# A Nanobody Against N-acetylmuramoyl-L-alanine Amidase: Worked Mutants

Target, N-acetylmuramoyl-L-alanine amidase from Alphaproteobacteria: MIERETTDTIVIHCADTPDDRDVDMATIKKWHVEERGWSDIGYHFVIRRNGLVEAGRDIKLSGAHARQVNGTSVGVCMVGKENFDPRQFESLRDTVQMLLKLYPDSKVIGHCDVEPKKPNCPGFDVSKWFNEAIPSIDRP

Starting nanobody, the first parent sequence, numbered sequentially along the chain: EVQLVESGGGQVETGGSLRLSCQASGSTSGIIQTAWFRQRPGKEREFVATISRRGSYTTYGSSVKGRFTISRDNAKSTVYLQMNSLKPEDTAVYYCYALVLYRESWGQGTQVTVSS

Predicted structure:
């Protein structure tokens, strides 16, 4: 696995799992490593249905979550498909705020914004969410 | 880096109460989320409770909901776990957990023993 030299993007994903099924980082890691043959989970962070945030792939390493930007982005996965819990959105806000302190000027986008073949990922309008949750006055 | 120190464990009878504390030190401004986990004898470590960075949401494991309360005192960089109506199955080592961007941090653990 390769370290990123630069980080300019934070990409928000969903796990594309049923909204009533709690999936954890260890399960996604098993899918990526054991079923897909990857060296590690593709996401850097996983936000479970109950709002618990779990670390995935080492944040310094290139991800395996968005082919076009794996080498320059951090991937954050919201467990679910389209109806996320308010606790997940709070955890996403806290995670993204902290990421922006480490990588100022990063774009915050949805998977669908960089991969047109994934039009439903993450299942909500990331730009609208981001501007409401972290308005420009609260950004680093 | 973040160091976590738990305290407040001990022995208590069934139905009793204990309050655990977790004091964070070091680069605490980098903490995304704080939580309690526990490891019961012969079991894997399991989630107990978490509190959001702003304190607006709390979440509990199903076996402790209604009996345990997580809270925080930001001035002391401390997170608490109030454990009421304790049962023998709550006997475990309780661990404080903090998620930071580069790594997870764990405390050393504190033993809670609930006797019948």
């Amino acid at each position: 696995m390769i370290e990123r030299e630069t980080t300019d993007t934070i990409v928000i994903h969903c796990a594309d799992t049923p909204d009533d099924r709690d999936v954890d980082m260890a399960t996604i890691k098993k899918w990526h490593v054991e079923e897909r043959g990857w060296s590690d989970i593709g996401y850097h962070f996983v936000i479970r249905r109950n709002g618990l945030v779990e670390a995935g792939r080492d944040i310094k390493l290139s991800g395996a979550h968005a082919r076009q930007v794996n080498g320059t982005s951090v991937g954050v996965c919201m467990v679910g498909k389209e109806n996320f819990d308010p606790r997940q959105f709070e955890s996403l806000r806290d995670t993204v705020q902290m990421l922006l302190k480490l990588y100022p000027d990063s774009k915050v986008i949805g998977h669908c914004d960089v991969e047109p073949k994934k039009p439903n990922c993450p299942g909500f309008d990331v730009s609208k969410w981001f501007n409401e949750a972290i308005p420009s006055i609260d950004r680093p | 880096e973040v160091q976590l120190v738990e305290s407040g464990g001990g022995q208590v009878e069934t139905g009793g109460s204990l309050r655990l504390s977790c004091q964070a030190s070091g680069s605490t401004s980098g903490i995304i989320q704080t939580a309690w986990f526990r490891q019961r004898p012969g079991k894997e470590r399991e989630f107990v409770a978490t509190i959001s960075r702003r304190g607006s949401y709390t979440t509990y494991g199903s076996s402790v909901k209604g009996r345990f309360t997580i809270s925080r005192d930001n001035a002391k960089s401390t997170v608490y776990l109030q454990m009421n109506s304790l049962k023998p199955e709550d006997t475990a080592v309780y661990y404080c957990y903090a998620l930071v961007l580069y790594r997870e941090s764990w405390g050393q653990g504190t033993q809670v023993t609930v006797s019948s």

Nothing here was measured at the bench; the structures and the binding effects are all computational predictions.

1. Problem. Is there any binding benefit from Q33Y, a change in CDR1 of the parent sequence?

Solution. None. It is a predicted liability, and a large one, so the parent sequence stays. Gln33 uses its side chain to hydrogen-bond to the target's backbone at Gly51 and Val53, bonds also to the target's Ser91, and packs against Leu52 and Val53. With Tyr33 the model no longer settles on a definite placement. A likely reason is that tyrosine is bulkier and lacks the amide group behind those bonds.

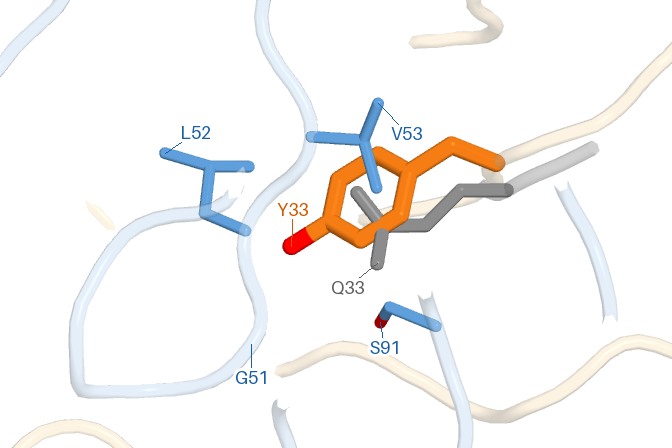
Q33Y in close-up, with the old side chain in gray, the new one in orange and the target's Gly51, Leu52, Val53 and Ser91 in blue. Here and below, any dashes link polar atoms that lie close in one sampled model; the text goes by what most predictions agree on, which may be fewer bonds.

2. Problem. Is the R103G mutant, changed in CDR3, predicted to strengthen or weaken binding to the target?

Solution. It is predicted to strengthen it, plainly, and Gly103 joins the parent sequence. Arg103 makes no lasting contact with the target, and neither does the glycine that replaces it. The change removes a long, positively charged side chain, but the contacts do not show why that helps.

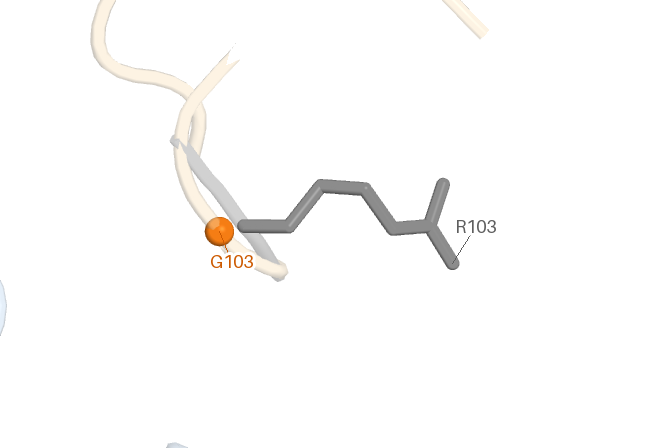
R103G in close-up, where no target residue lies close enough to be drawn.

3. Problem. Is T58R, in CDR2, an upgrade over the parent sequence for binding?

Solution. No, it is a sideways move in predicted binding, and Thr58 is kept. The threonine only grazes the target's Arg87, and the much larger arginine does no more. Elsewhere, the binder's Glu104 loses its packing against the target's Ala55. Perhaps position 58 sits too far out for its side chain to matter much.

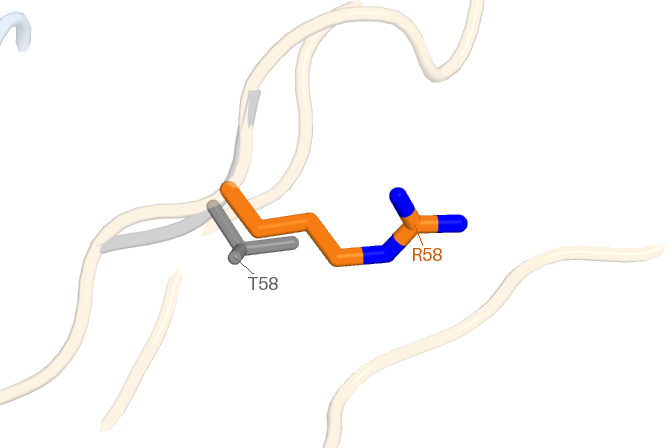
T58R in close-up, where no target residue lies close enough to be drawn.

4. Problem. Rate L101W, a CDR3 change, as a modification to the binder's binding.

Solution. Neutral, most likely, as predicted; the parent sequence keeps Leu101. The leucine packs against five target residues: Phe45, Ile59, Met98, Leu99 and Leu102. Trp101 holds on to only Ile59 and Leu102. Around it, the binder's Ile32 gains Phe45 but loses Asp94, and the binder's Tyr102 lets go of Ile59 and Leu102. The tryptophan is still a large, mostly nonpolar group on a greasy surface, which may offset the lost contacts.

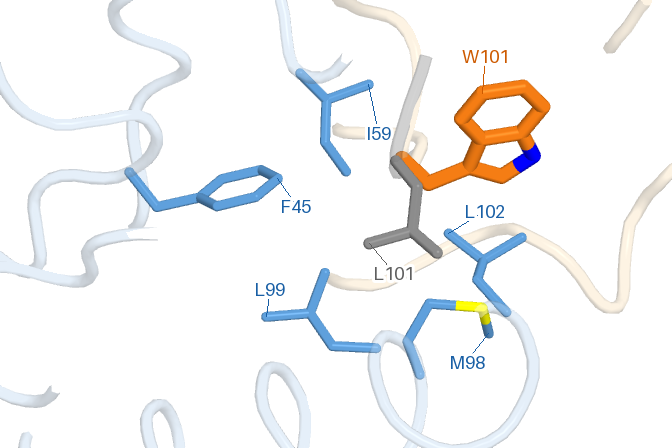
L101W in close-up, with the target's Phe45, Ile59, Met98, Leu99 and Leu102.

5. Problem. Does T58Q, again in CDR2, bring any binding benefit?

Solution. No benefit, no harm, according to the prediction, so Thr58 remains. Like the threonine, Gln58 makes only glancing contact with the target's Arg87. The binder's Leu99 and Glu104 both lose their packing against the target's Ala55, without a visible cost. The result fits the idea that position 58 lies at the margin of the interface, where neither charge nor added length finds a partner.

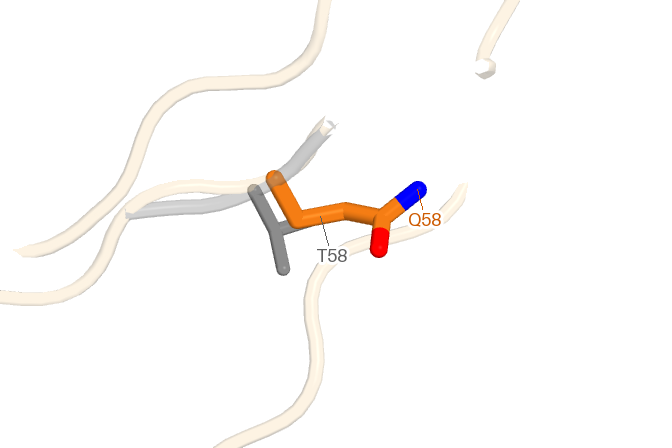
T58Q in close-up, where no target residue lies close enough to be drawn.

6. Problem. Is the Y57V mutant, changed in CDR2, predicted to strengthen or weaken binding to the target?

Solution. It is predicted to weaken it, and Tyr57 stays in the parent sequence. The tyrosine packs against the target's Pro86, Arg87 and Glu90; the valine keeps Arg87 and Glu90 but loses Pro86. The binder's Thr59 also gives up its hydrogen bond to Arg87, and Glu104 its packing on Ala55. Valine is smaller and has no aromatic ring, so it probably covers this charged helix less well.

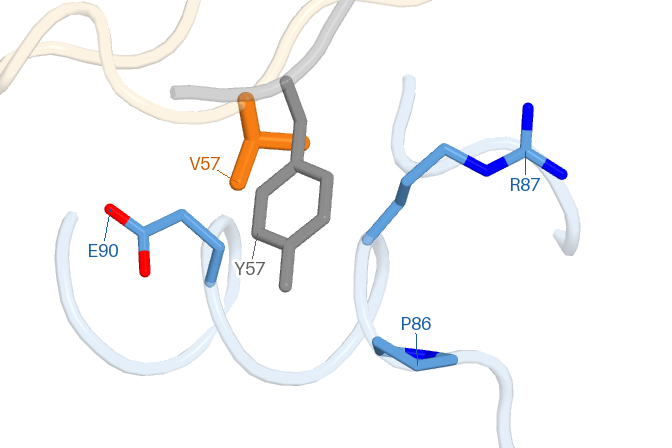
Y57V in close-up, with the target's Pro86, Arg87 and Glu90.

7. Problem. Is S52Y/R53N/E104D, two changes in CDR2 and one in CDR3, an upgrade over the parent sequence for binding?

Solution. No, it is a downgrade, and a large one by prediction; all three changes are dropped. In the parent sequence Ser52 just touches the target's Glu90. Arg53 packs on Asp94 and bonds to it through its own backbone, though it also sits near the like-charged Lys101. Glu104 packs on Ala55. The mutant's model gives none of the three new residues a dependable position. Losing arginine's positive charge beside Asp94 may contribute, but the mutant cannot say which change does the damage.

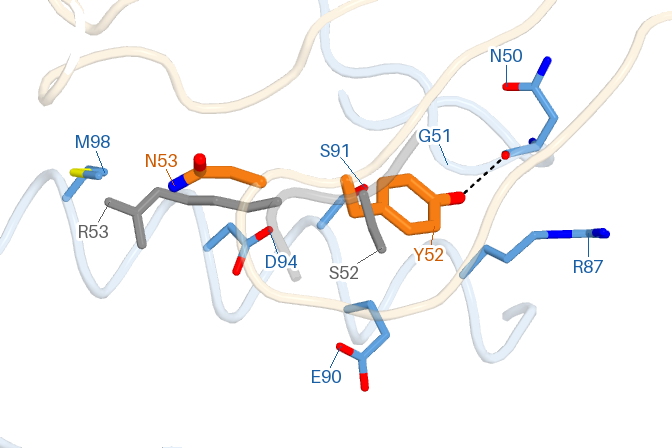
S52Y and R53N in close-up, with the target's Asn50, Gly51, Arg87, Glu90, Ser91, Asp94 and Met98.

8. Problem. Rate S29N/G30Y/Q33W, three changes in CDR1, as a modification to the binder's binding.

Solution. Harmful, most likely, with a large predicted loss, and the parent sequence is unchanged. Ser29 lightly touches the target's Met98 and Lys101, and Gly30 only Met98. Gln33 is the busy one, bonding to the backbone of Gly51 and Val53 and packing on Leu52 and Val53. None of the replacements is placed reliably. Gln33 again gives way to a bulky aromatic without its amide, as in Q33Y, which makes it a plausible culprit, though the other two changes cannot be cleared.

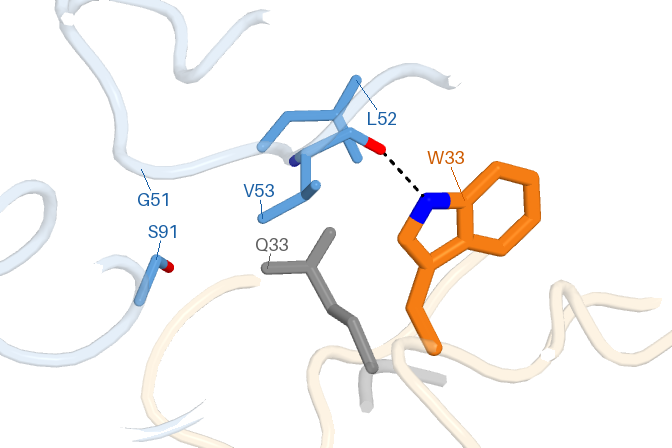
Q33W in close-up, with the target's Gly51, Leu52, Val53 and Ser91.

9. Problem. Is there any binding benefit from I31M, in CDR1?

Solution. None. It is a predicted liability, and Ile31 stays. Isoleucine and methionine alike do little more than brush the target's Met98, and the neighboring Ile32 of the binder even gains packing on Phe45. Both side chains are nonpolar, and the contacts leave the loss unexplained.

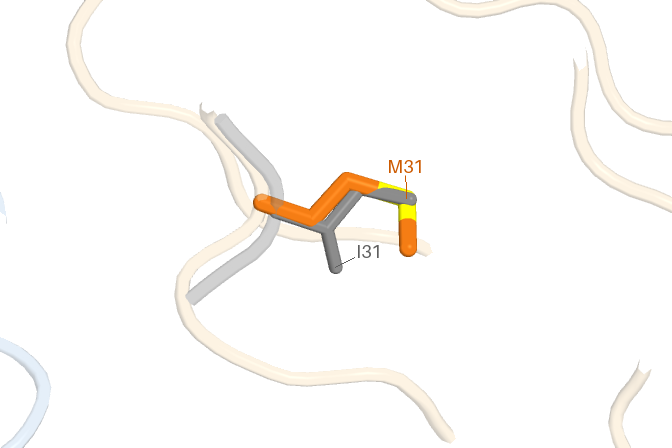
I31M in close-up, where no target residue lies close enough to be drawn.

10. Problem. Is the R53N/Y57R/Y102V mutant, with two changes in CDR2 and one in CDR3, predicted to strengthen or weaken binding to the target?

Solution. It is predicted to weaken it by a wide margin, so none of the changes is kept. Asn53 merely grazes the target's Asp94, where Arg53 packed and made a backbone hydrogen bond. Arg57 gains a salt bridge with Glu90 but now sits near the like-charged Arg87, and contact with Pro86 is gone. Val102 keeps Ile59 but loses Lys60 and Leu102. The binder's Arg54 picks up a hydrogen bond to Gln97, while Ile32, Thr59 and Glu104 each lose a contact. One new salt bridge evidently does not make up for the rest, and the blame cannot be divided.

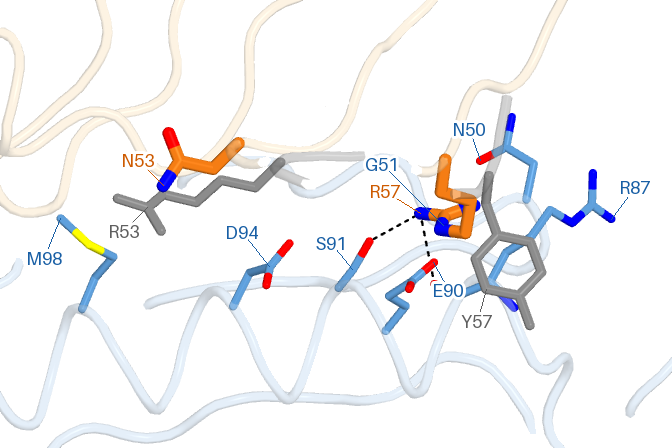
Y57R and R53N in close-up, with the target's Asn50, Gly51, Arg87, Glu90, Ser91, Asp94 and Met98.

11. Problem. Is E104D, a lone change in CDR3, an upgrade over the parent sequence for binding?

Solution. No, it is a predicted downgrade, and Glu104 stays. The glutamate packs against the target's Ala55; the aspartate has no lasting contact. Charge is the same in both, so the likely difference is length: aspartate is one carbon shorter and may not reach.

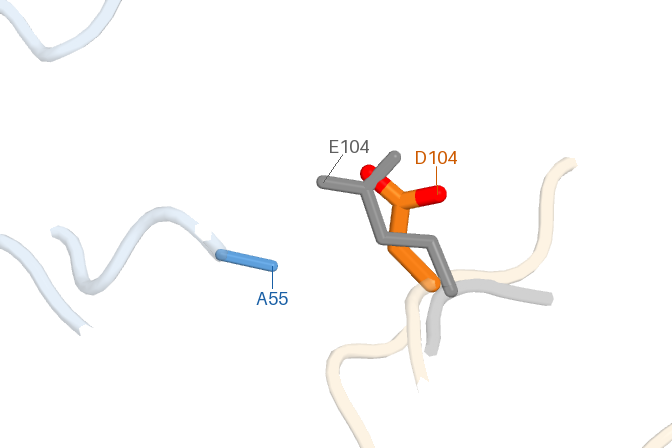
E104D in close-up, with the target's Ala55.

12. Problem. Rate Y57W, in CDR2, as a modification to the binder's binding.

Solution. Beneficial, most likely, by a plain predicted margin, and Trp57 enters the parent sequence. Tyr57 packs on the target's Pro86, Arg87 and Glu90. Trp57 keeps Arg87, adds Gly51, and trades packing on Glu90 for a hydrogen bond to it. Nearby, the binder's Thr50 gains Leu52 and Glu104 gains a bond to the backbone of Ala55, while Ile32, Arg53 and Tyr102 each lose a contact. A broad aromatic ring that can also hydrogen-bond probably suits this mixed, charged surface.

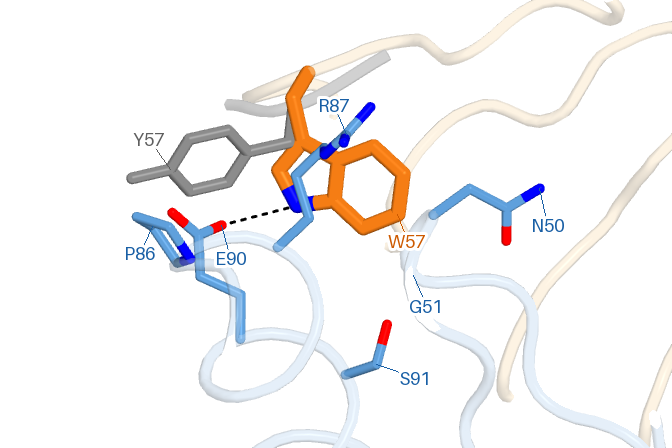
Y57W in close-up, with the target's Asn50, Gly51, Pro86, Arg87, Glu90 and Ser91.

13. Problem. Is there any binding benefit from R54K/L99A/L101V, one change in CDR2 and two in CDR3?

Solution. Yes, a plain predicted benefit, and all three changes join the parent sequence. Arg54 has a salt bridge with the target's Asp94 and a bond to Gln97, but lies against the like-charged Arg93; Lys54 only grazes Glu90. Ala99 keeps Val53 and loses Phe45 and Ala55. Val101 keeps Met98, Leu99 and Leu102 and loses Phe45 and Ile59. The binder's Tyr97 and Glu104 lose bonds to the target's backbone, yet Ile32 gains Phe45, Val53 and Thr95. Perhaps the smaller CDR3 side chains make room for Ile32, but the credit is shared.

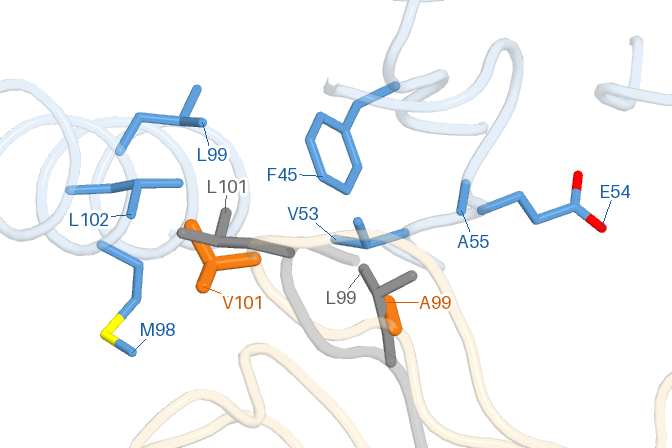
L101V and L99A in close-up, with the target's Phe45, Val53, Glu54, Ala55, Met98, Leu99 and Leu102.

14. Problem. Is the W57Y mutant, which puts the starting residue back in CDR2, predicted to strengthen or weaken binding to the target?

Solution. It is predicted to weaken it, so Trp57 stays. Tyr57 packs on the target's Arg87 and Glu90, but the packing on Gly51 and the hydrogen bond to Glu90 disappear. This agrees with Y57W: the larger aromatic seems to suit the site better, even with CDR3 altered.

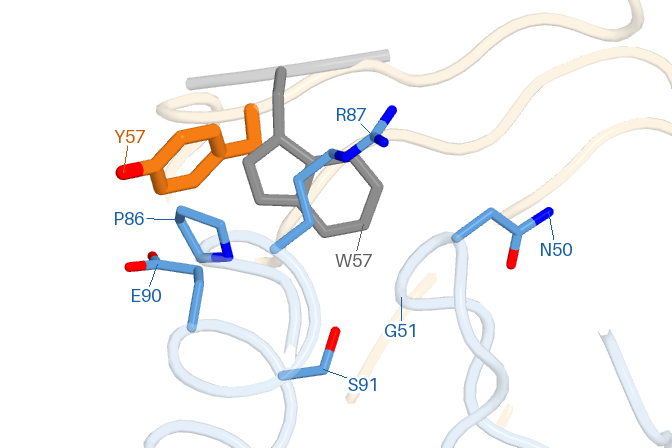
W57Y in close-up, with the target's Asn50, Gly51, Pro86, Arg87, Glu90 and Ser91.

15. Problem. Is V101I, in CDR3, an upgrade over the parent sequence for binding?

Solution. No, it is a sideways move in predicted binding, and Val101 is kept. Isoleucine gains the target's Phe45, loses Leu102, and keeps Met98 and Leu99. One nonpolar contact replaces another, which may be why little changes.

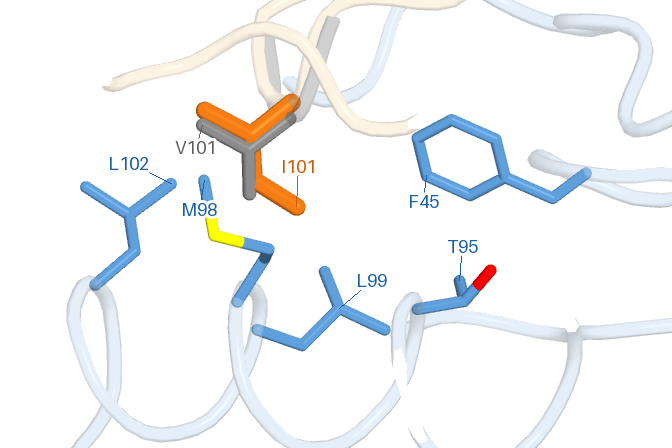
V101I in close-up, with the target's Phe45, Thr95, Met98, Leu99 and Leu102.

16. Problem. Rate A99L, which restores the starting residue in CDR3, as a modification to the binder's binding.

Solution. Harmful, most likely, as predicted, and Ala99 stays. Leu99 itself gains contacts, packing on the target's Phe45 and Ala55 as well as Val53, and the binder's Tyr97 regains a bond to the backbone of Val53. But Ile32 loses Phe45 and Val53, and Phe37 loses Leu52. The bulkier leucine probably competes with Ile32 for the same nonpolar surface.

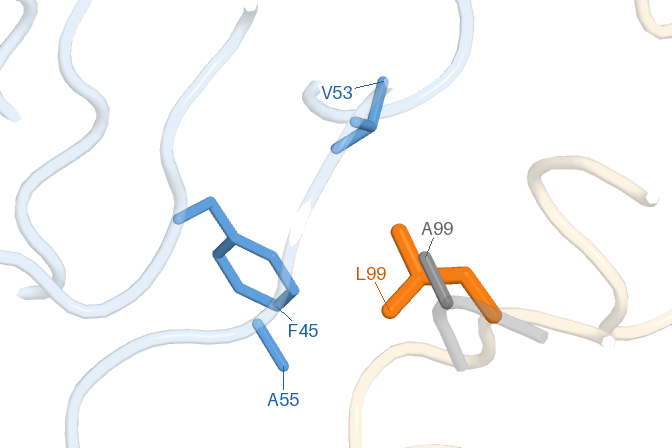
A99L in close-up, with the target's Phe45, Val53 and Ala55.

17. Problem. Is there any binding benefit from S52Y/T59A/Y97M, two changes in CDR2 and one in CDR3?

Solution. None. It is a large predicted liability, and the parent sequence stands. Thr59 bonds to the target's Arg87 and to the backbone of Asn50, which it also packs against; Tyr97 bonds to the backbone of Ala55; Ser52 barely meets Glu90. The model finds no settled position for the replacements. Alanine and methionine cannot supply the lost side-chain hydrogen bonds, a likely part of the trouble, though the three changes are not separated.

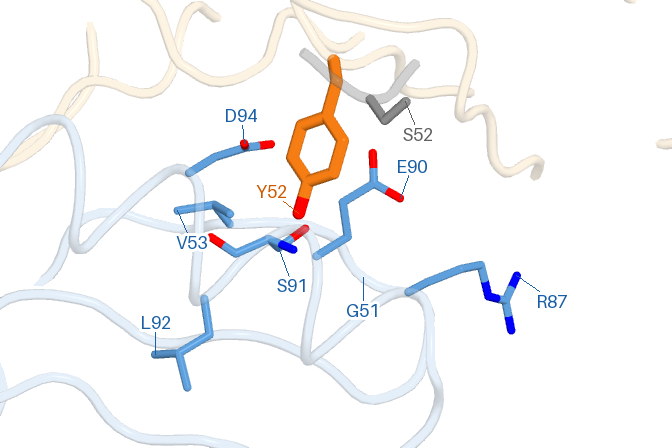
S52Y in close-up, laid onto the earlier design's pose, with the target's Gly51, Val53, Arg87, Glu90, Ser91, Leu92 and Asp94.

The overall best is therefore the parent sequence left standing, which carries R54K/Y57W/L99A/L101V/R103G and is predicted to bind far better than the starting nanobody: EVQLVESGGGQVETGGSLRLSCQASGSTSGIIQTAWFRQRPGKEREFVATISRKGSWTTYGSSVKGRFTISRDNAKSTVYLQMNSLKPEDTAVYYCYAAVVYGESWGQGTQVTVSS

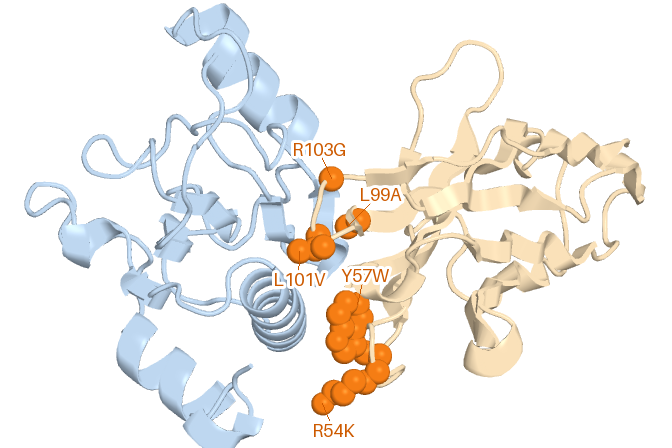
The whole final complex, with the target in pale blue, the binder in pale orange and the side chains that differ from the start as orange spheres.

What does this target want from a binder? The predictions favor polar side chains facing its strand from Asn50 to Ala55. Gln33 is the clearest case: tyrosine alone is far worse, and tryptophan fails in company. Thr59 and Tyr97 also bond there and look worth keeping, though they were only changed together.

Against the helix bearing Arg87 and Glu90, position 57 favors a large aromatic: tryptophan over tyrosine, and tyrosine over valine. Arginine there appears only in a failed combination. Arg53, beside Asp94, is likewise untested alone.

The nonpolar patch around Phe45, Met98, Leu99 and Leu102 favors Ile32 with modest CDR3 neighbors. Alanine beats leucine at position 99 once the other changes are in place, while position 101 accepts several nonpolar side chains. Glutamate is favored over the shorter aspartate at 104, glycine over arginine at 103, and isoleucine over methionine at 31, the last two for reasons the contacts do not show. Position 58 appears indifferent.

The predictions advise against replacing Gln33 with a bulky aromatic, shrinking residue 57, or refilling position 99 merely to gain contacts.